Student: The target is the ALG13-like subunit of UDP-N-acetylglucosamine transferase, from Eumetazoa.

Target sequence: MKNIFVTVGTTEFDSLLNAVTSTKVLDHFVEKGYTHLTLQKGRGQFELSKENHKCLKIECFDYKDSIAGDMNEASLVISHAGAGSILETLSLWKPLIVVVNEELMDNHQFELASKMADEGYLFYCTCASLLETLQTKDLTQLKHKQPVDEKVFGNFLNEFVGIVSS

Starting minibinder: MSKEEILKKVKKALSKFIKTIEEAVEIFKKYDKEDAEEAKKILKELKEILKSKTLEEIKEEIKKVFKKNQKILQQALFIVEVFKN

This is the structural model for those sequences.
Amino acid sequence: MKNIFVTVGTTEFDSLLNAVTSTKVLDHFVEKGYTHLTLQKGRGQFELSKENHKCLKIECFDYKDSIAGDMNEASLVISHAGAGSILETLSLWKPLIVVVNEELMDNHQFELASKMADEGYLFYCTCASLLETLQTKDLTQLKHKQPVDEKVFGNFLNEFVGIVSS
Amino acid sequence: MSKEEILKKVKKALSKFIKTIEEAVEIFKKYDKEDAEEAKKILKELKEILKSKTLEEIKEEIKKVFKKNQKILQQALFIVEVFKN
């Protein structure tokens, strides 16, 4: 199984959901060997078409108590520019494409996504450039979040232990 | 090295860690208010540990805080690293 998880969190971003379910994008997912596409539509009005792609199983939901399973099973996450979604995806070492909602009047949310993209942790695009991003960007070039949990915790403990032992 | 010297060095290391978490709180305030509040609670706990009088107390309490808050501490340190440049 090779899964894509698309999330807009609890917001409304129907144009993203329309973009990822367009014929060209679905064909691209199949061409790349994806078998499952899971969509979290949030509070939007998006409705999944009854005509599913032959080779791609598509599921859609608005809310769950937890999306941690969906993220953990994903081989690629396509997300709105929410800080929580970005940080959780990167903490799970998942390839991430962030799609900015250009309809937001004062779009401060793109500042974090832009900084993370500049540092090489994710790709950043719009609905209009999503297909081009999928076609031209190499997801294997993305930096993994360095595992700061064990290294930083271990470094602090090693310094602590070194002090105590000496 | 005396117990007093050891305790001072351990508290110095903890103070450096606290300063890093303080930086994370300021960044979270701009982008993720929920994580900012969570990190503030952890910061308060770490500052209480700094008041400890024995190495045994520091060791035990730090272990509890890190085990309980591994995810948010990882995110805090990551966001500080990203925003250094």

Tutor: All structures and effects on binding here are computed predictions, with nothing measured in a laboratory.

Student: The first mutant changes the binder by M1Y, A13D, D32S and N85D. Ala13 rests against target Glu159 and Asp32 against target Ala83, while the two terminal residues contribute little contact.

Tutor: It is inferior by the score, so the starting design remains our reference. Asp13 loses the contact, and Ser32 only grazes Ala83. An acid beside Glu159 may be repelled, though the four changes cannot be separated.

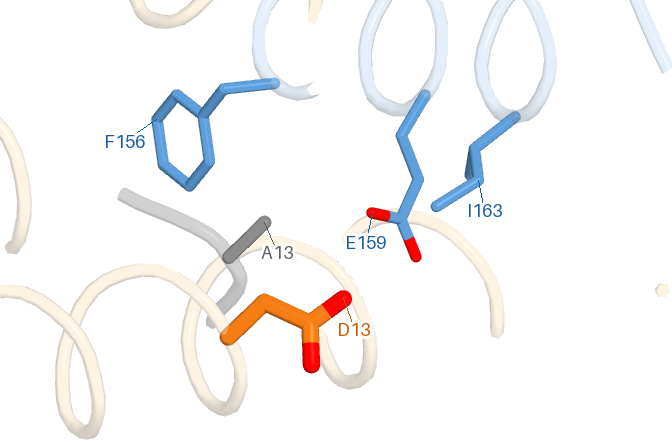
A13D near target Phe156, Glu159 and Ile163, with the old side chain gray, the new one orange and target residues blue. Here and below, any dashes link polar atoms that lie close in one sampled model; the text goes by what most predictions agree on, which may be fewer bonds.

Student: What about F66K, L77K, I79V and V82I, all in helix 3? On the target, Phe66 meets Phe153 and Phe156, Leu77 meets Val148 and Val152, Ile79 skims Leu112, and Val82 lies against Lys115, Met116 and Tyr121.

Tutor: These are predicted to impair binding. No reliable bound arrangement emerges, so the new contacts are unknown. Two lysines facing hydrophobic patches are plausible causes.

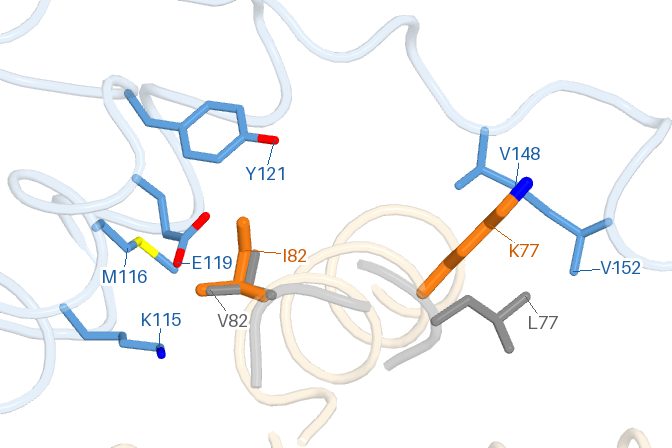
V82I and L77K with target Lys115, Met116, Tyr121, Val148 and Val152.

Student: And Y31R, Q75E, I79R and V82A? Tyr31, in helix 1, leans on target Leu112 and Gln75 on target Leu87, with Ile79 and Val82 as before.

Tutor: The mutant is far inferior by the score, and its placement is again uncertain. Three new charges near leucines, plus a shortened residue 82, probably suit that oily surface poorly.

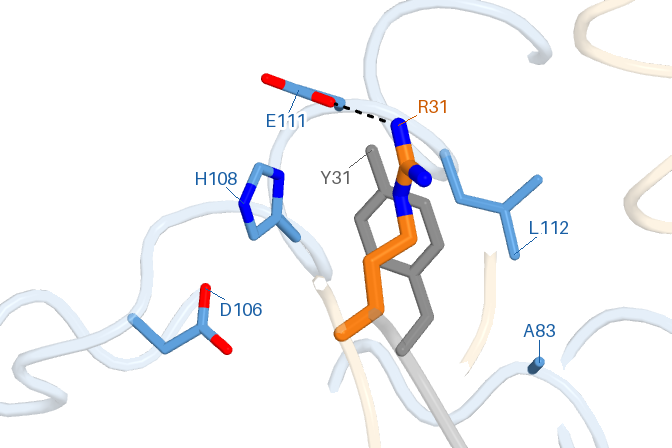
Y31R with target Ala83, His108, Glu111 and Leu112.

Student: Take A13M, F28W and Q74K. Ala13 touches target Glu159, Phe28 brushes target Leu87, and Gln74 hydrogen-bonds to target Asp149.

Tutor: They are predicted to diminish binding sharply. Without a trustworthy complex, contacts cannot explain why, although three larger side chains might cause crowding.

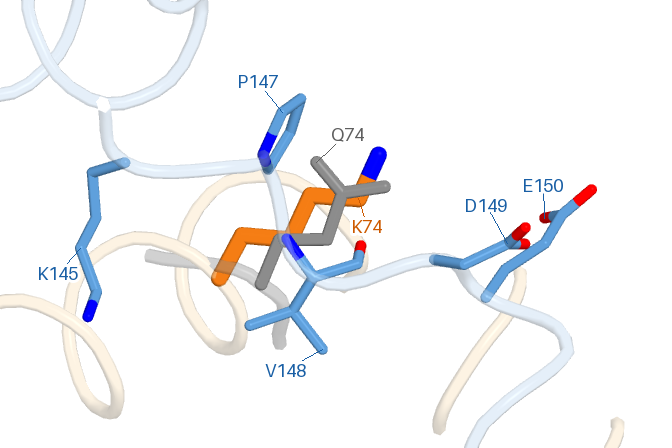
Q74K with target Lys145, Val148, Asp149 and Glu150.

Student: How do Y31F, D35H and Q74G fare? Tyr31 contacts target Leu112, Asp35 in helix 2 just reaches target Leu87, and Gln74 has its bond to Asp149.

Tutor: This mutant is superior by the score and becomes the reference. Phe31 spreads across target His108, Glu111 and Leu112, while His35 lightly touches target Gly84 and Leu87. Gly74 gives up the hydrogen bond, which therefore seems dispensable. Dropping the tyrosine hydroxyl may let the ring settle more closely.

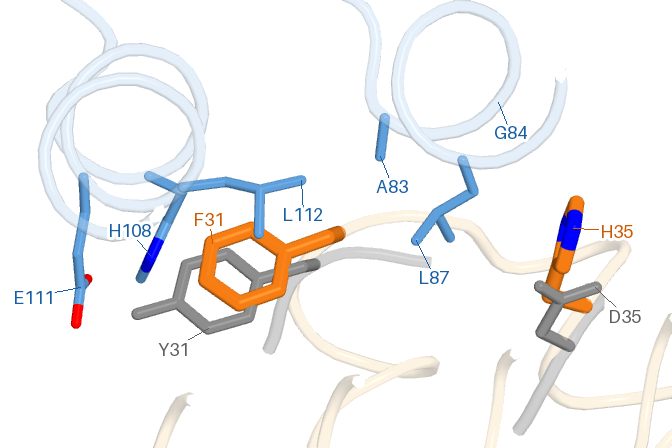
Y31F and D35H with target Gly84, Leu87, His108, Glu111 and Leu112.

Student: Then K9G, D32S and I62A? In this reference, Lys9 and Ile62 have no lasting target contact. Asp32 touches target Ala83 and hydrogen-bonds to the backbone of target Gly84.

Tutor: The trio is predicted to boost binding and is carried forward. Ala62 now sits against target Phe153, Gly9 grazes target Phe160, and Ser32 loses the hydrogen bond. Smaller side chains may let the target's aromatic helix approach. D32S also appeared in the inferior first mutant, so its own effect is unclear.

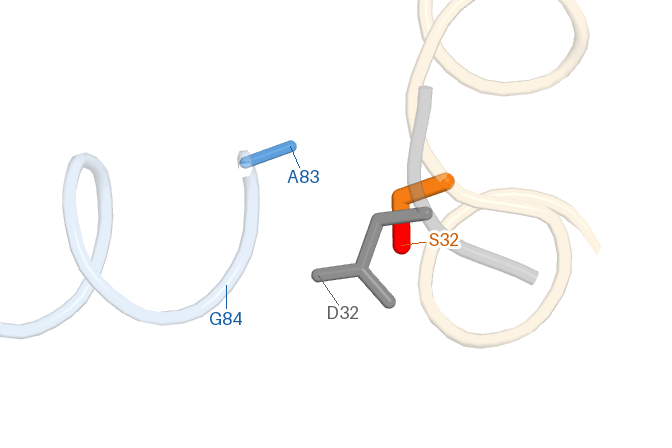
D32S with target Ala83 and Gly84.

Student: What happens with K30L, L73I and I79F? Lys30 skims target His108, Ile79 skims target Leu112, and Leu73 has no regular partner on the target.

Tutor: The result is far inferior by the score. Yet Phe79 gains contact with target Leu87, Leu112 and Met116, while the other two contact much as before. The contacts don't explain the drop; perhaps the ring is too bulky there.

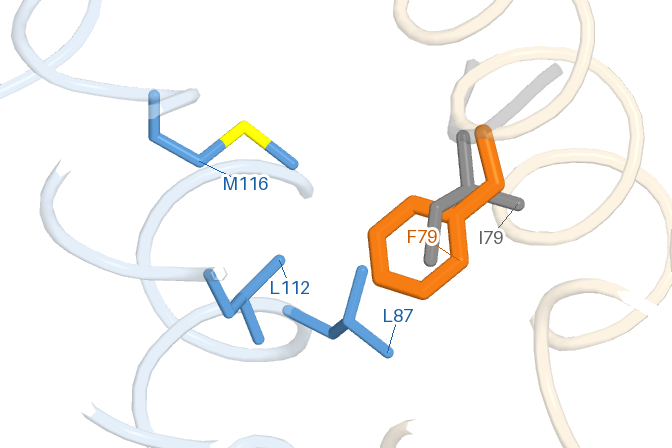
I79F with target Leu87, Leu112 and Met116.

Student: Consider F17I, Q70R and F83I. On the target, Phe17 contacts Phe156, Gln70 brushes Val148 and Glu150, and Phe83 covers Leu112 and Lys115.

Tutor: Together they are predicted to diminish binding. Ile17 keeps its partner, and Arg70 lies along target Asp149 and Glu150 without a salt bridge. Ile83 hardly reaches its partners, so losing that ring's coverage may be the cost.

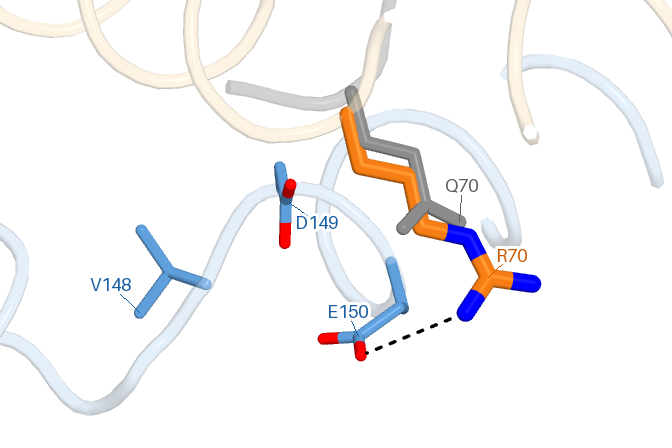
Q70R with target Val148, Asp149 and Glu150.

Student: And V10D, A13M and V82Y? Val10 is marginally in touch with target Leu157 and Phe160, Ala13 now meets target Phe156, and Val82 nestles against target Lys115, Met116 and Tyr121.

Tutor: Binding is predicted to be greatly impaired, and the binder shifts. Tyr82 hydrogen-bonds to Tyr121, but binder Phe78 loses that same residue. Met13 meets target Glu159, Phe160 and Ile163, with Asp10 near hydrophobic side chains. Extra bulk and a misplaced charge may push the binder out of its seat.

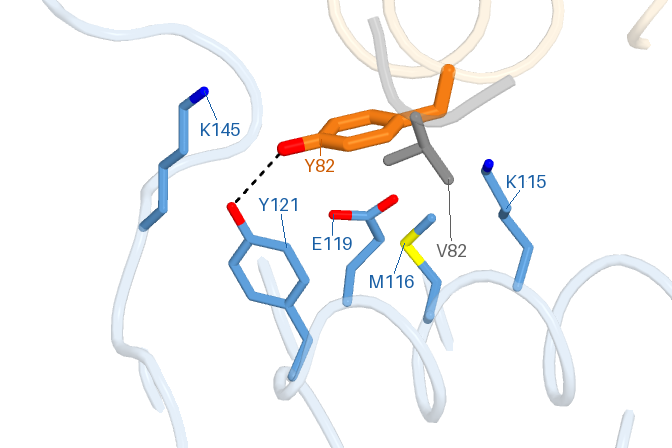
V82Y with target Lys115, Met116, Glu119 and Tyr121.

Student: What of I58M, F66W and F78W? Ile58 makes no consistent target contact, Phe66 rests on target Phe153, and Phe78 fills a pocket of target Leu90, Met116, Tyr121 and Lys145.

Tutor: By the score, this one is inferior. Trp66 touches more of the target and hydrogen-bonds to its Asp149 backbone, and Trp78 adds target Leu87. However, binder Val82 loses Tyr121. The larger rings may displace their neighbours, so more contact need not mean a better fit.

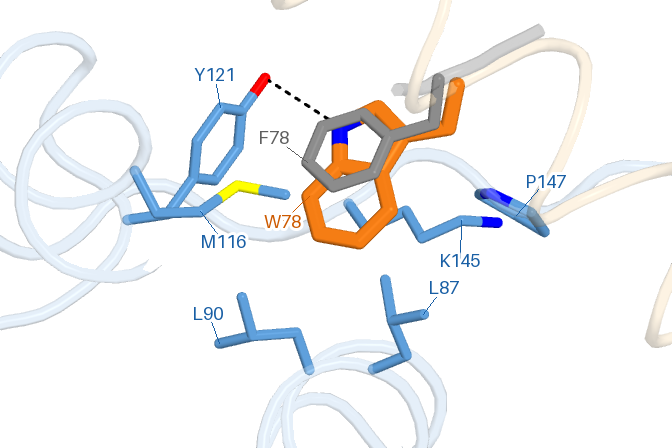
F78W with target Leu87, Leu90, Met116, Tyr121 and Lys145.

Student: Next come L46F, K67R and Q75D. Leu46, in helix 2, and Lys67 don't steadily engage the target. Gln75 touches target Leu87 and hydrogen-bonds to target Ser91.

Tutor: These are predicted to improve binding, giving a new reference. Phe46 reaches target Phe153, Arg67 forms a salt bridge with target Glu150, and Asp75 forms another with target Lys145 while keeping Leu87. Binder Lys71 loses its bridge to target Glu88. Added aromatic packing and two matched charges probably outweigh that.

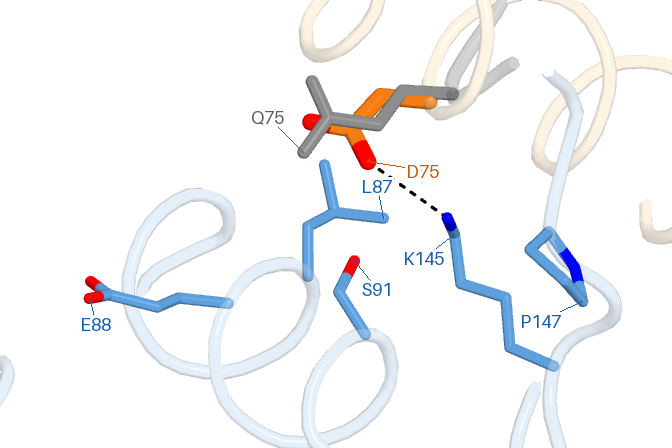
Q75D with target Leu87, Glu88, Ser91 and Lys145.

Student: How about A62K, F66L and F78V? Ala62 meets target Phe153, Phe66 now spans target Val148, Asp149, Glu150 and Phe153, and Phe78 occupies its pocket, now including Leu87.

Tutor: They are predicted to diminish binding severely. Leu66 loses Val148 and Asp149, Val78 loses target Leu87 and Leu90, and Lys62 puts a charge beside Phe153. The smaller residues likely leave both aromatic sites underfilled.

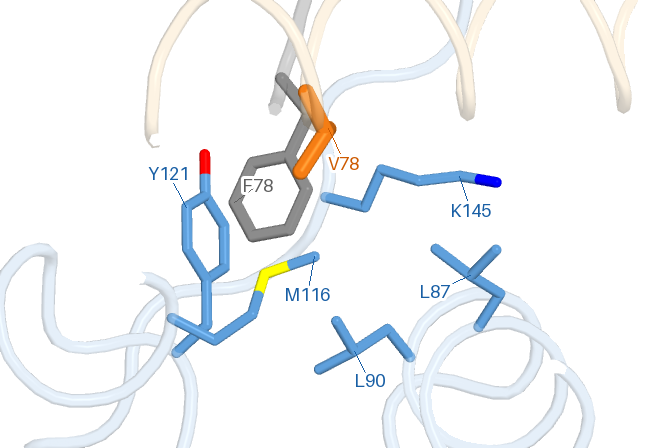
F78V with target Leu87, Leu90, Met116, Tyr121 and Lys145.

Student: Suppose F66L comes with K30D, F31L and R67K instead. Lys30 currently bridges to target Glu111 and Arg67 to target Glu150, while Phe31 covers target His108, Glu111 and Leu112.

Tutor: That mutant is inferior by the score. Both salt bridges vanish, Leu31 lets go of Glu111, and Leu66 again covers less. Lysine keeps the charge at 67 but makes no steady contact, suggesting that arginine's reach matters.

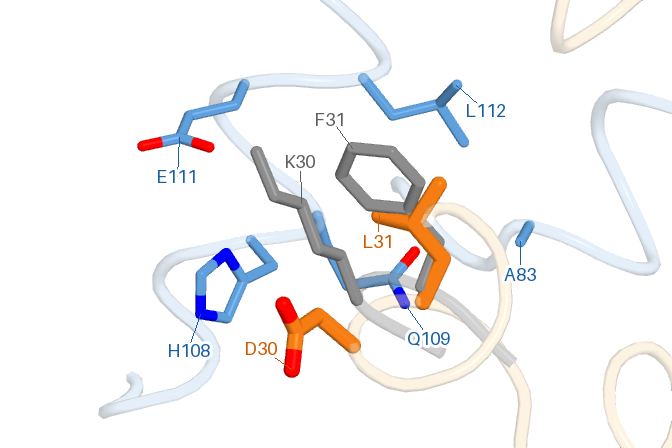
F31L and K30D with target His108, Glu111 and Leu112.

Student: What do F66Y, L77R and F78I do? Phe66 lies between target Phe153 and the Val148 loop, Leu77 touches that valine, and Phe78 is in its pocket.

Tutor: The prediction is that they impair binding heavily. Ile78 merely grazes target Met116, nearly emptying the pocket, which seems the likeliest cause. Arg77 still touches Val148, but Tyr66 loses target Asp149 and Glu150, and binder Arg67 loses its salt bridge.

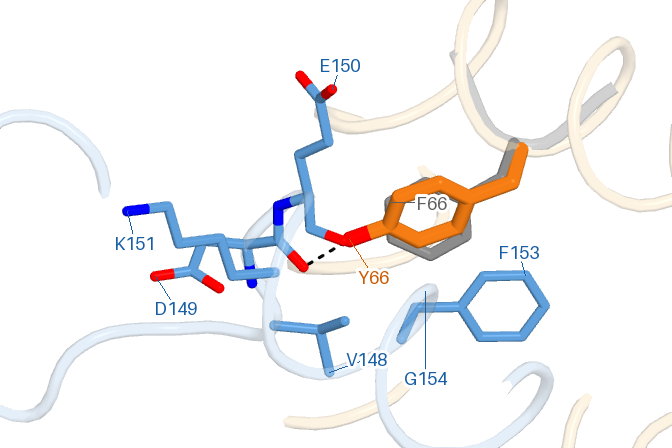
F66Y with target Val148, Asp149, Glu150 and Phe153.

Student: And A62M, Q70H, V82D and N85Y? On the target, Ala62 contacts Phe153, Gln70 contacts Asp149, Val82 meets Met116 and Tyr121, and Asn85 brushes Lys115.

Tutor: The score rates it far inferior. Met62 switches to target Phe156 and His70 to target Val148. Tyr85 hydrogen-bonds to target Glu111, which binder Lys30 and Phe31 lose. Asp82 retains only a faint touch of Tyr121, and a charge probably suits that hydrophobic spot badly.

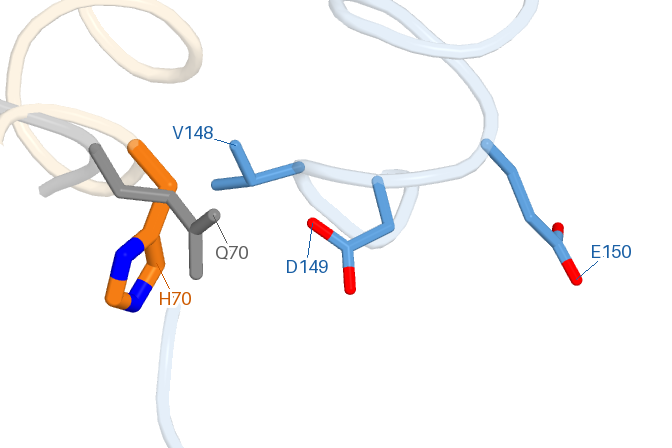
Q70H with target Val148, Asp149 and Glu150.

Student: Now E4Q, V10Y, A13G and L43A. Glu4 and Leu43 lack stable target contacts. Val10 skims target Leu157 and Phe160, and Ala13 skims target Phe156 and Leu157.

Tutor: This set is predicted to boost binding, and it becomes the reference. Tyr10 lies across target Leu157, Asn158 and Val161. Binder Leu14 gains Leu157, and binder Lys16 gains Phe156 and a salt bridge to target Glu159. Glycine at 13 may let the helices draw together while tyrosine fills the space nearby.

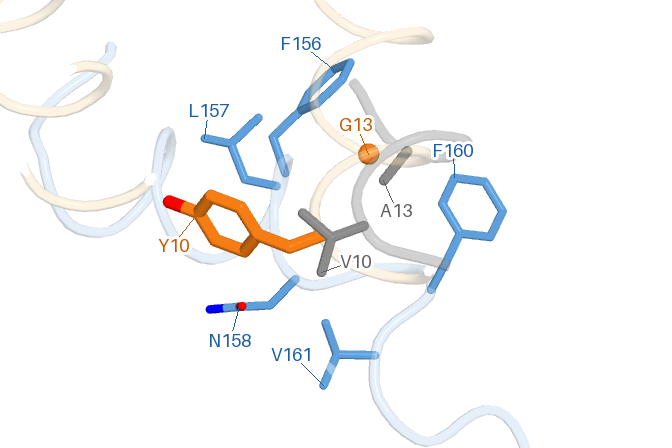
V10Y and A13G with target Phe156, Leu157, Asn158, Phe160 and Val161.

Student: What about S15E, L73I and E81M? None of the old residues holds a target contact.

Tutor: The score is essentially unchanged, and the reference stays. Only Met81 reaches the target, grazing Tyr121, so these positions appear peripheral. That also hints that L73I was not behind the earlier drop with K30L and I79F.

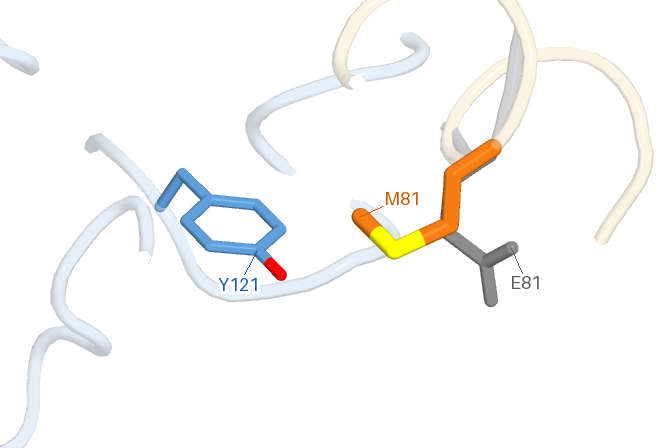
E81M with target Tyr121.

Student: And F66V, F78Y and V82Q? Phe66 spans target Phe153 and the Val148 loop, Phe78 fills its pocket, and Val82 meets target Lys115, Met116 and Tyr121.

Tutor: They are predicted to impair binding substantially. Val66 loses target Val148 and Glu150, Tyr78 loses target Leu90, and Gln82 trades Met116 and Tyr121 for target Leu112. Helix 1 also sheds several recent contacts. Less bulk at 66 and polar groups at 78 and 82 probably loosen the fit.

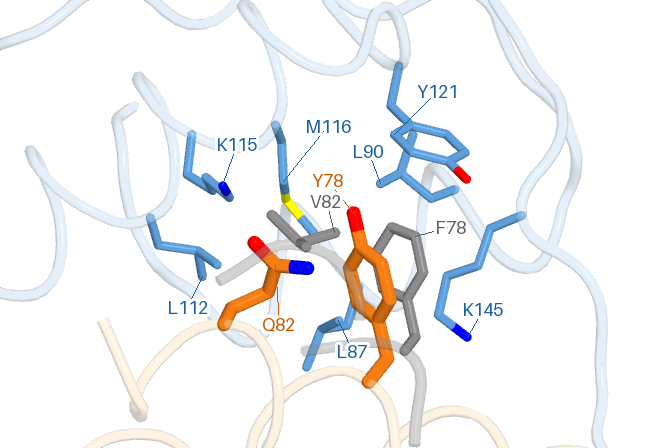
F78Y and V82Q with target Leu90, Leu112, Met116 and Tyr121.

Student: Which design is best overall?

Tutor: The reference carrying E4Q, K9G, V10Y, A13G, Y31F, D32S, D35H, L43A, L46F, I62A, K67R, Q74G and Q75D. It is far superior to the start by the score, and its interface is confidently predicted.

Final sequence: MSKQEILKGYKKGLSKFIKTIEEAVEIFKKFSKEHAEEAKKIAKEFKEILKSKTLEEIKEEAKKVFRKNQKILGDALFIVEVFKN

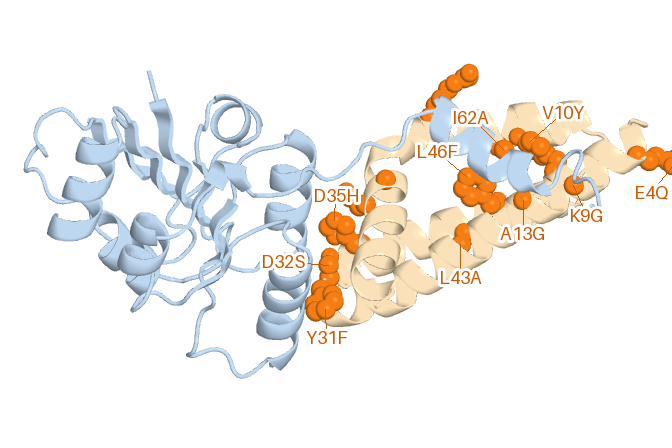
The final complex, with the target pale blue, the binder pale orange and side chains that differ from the start as orange spheres.

Student: So what does this target want from a binder?

Tutor: The predictions favor hydrophobic side chains of the right size at two regions, though changes always came in groups, leaving individual credit uncertain. At one, binder Phe78 fills the pocket of target Leu87, Leu90, Met116, Tyr121 and Lys145, with compact Val82 alongside, and binder Phe31 and Phe83 cover target Leu112. At the other, binder Phe17, Phe46, Phe66 and small Ala62 surround target Phe153, while binder Tyr10 and tiny Gly13 face the same target helix.

Around the edges, they favor complementary charges: binder Lys16, Lys30, Arg67 and Asp75 pair with target Glu159, Glu111, Glu150 and Lys145, respectively.

They disfavor replacing Phe66, Phe78 or Val82, since every mutant that did so was inferior. Large or charged residues at binder positions 13, 62 and 79, and charges at 10 and 77, also look best avoided.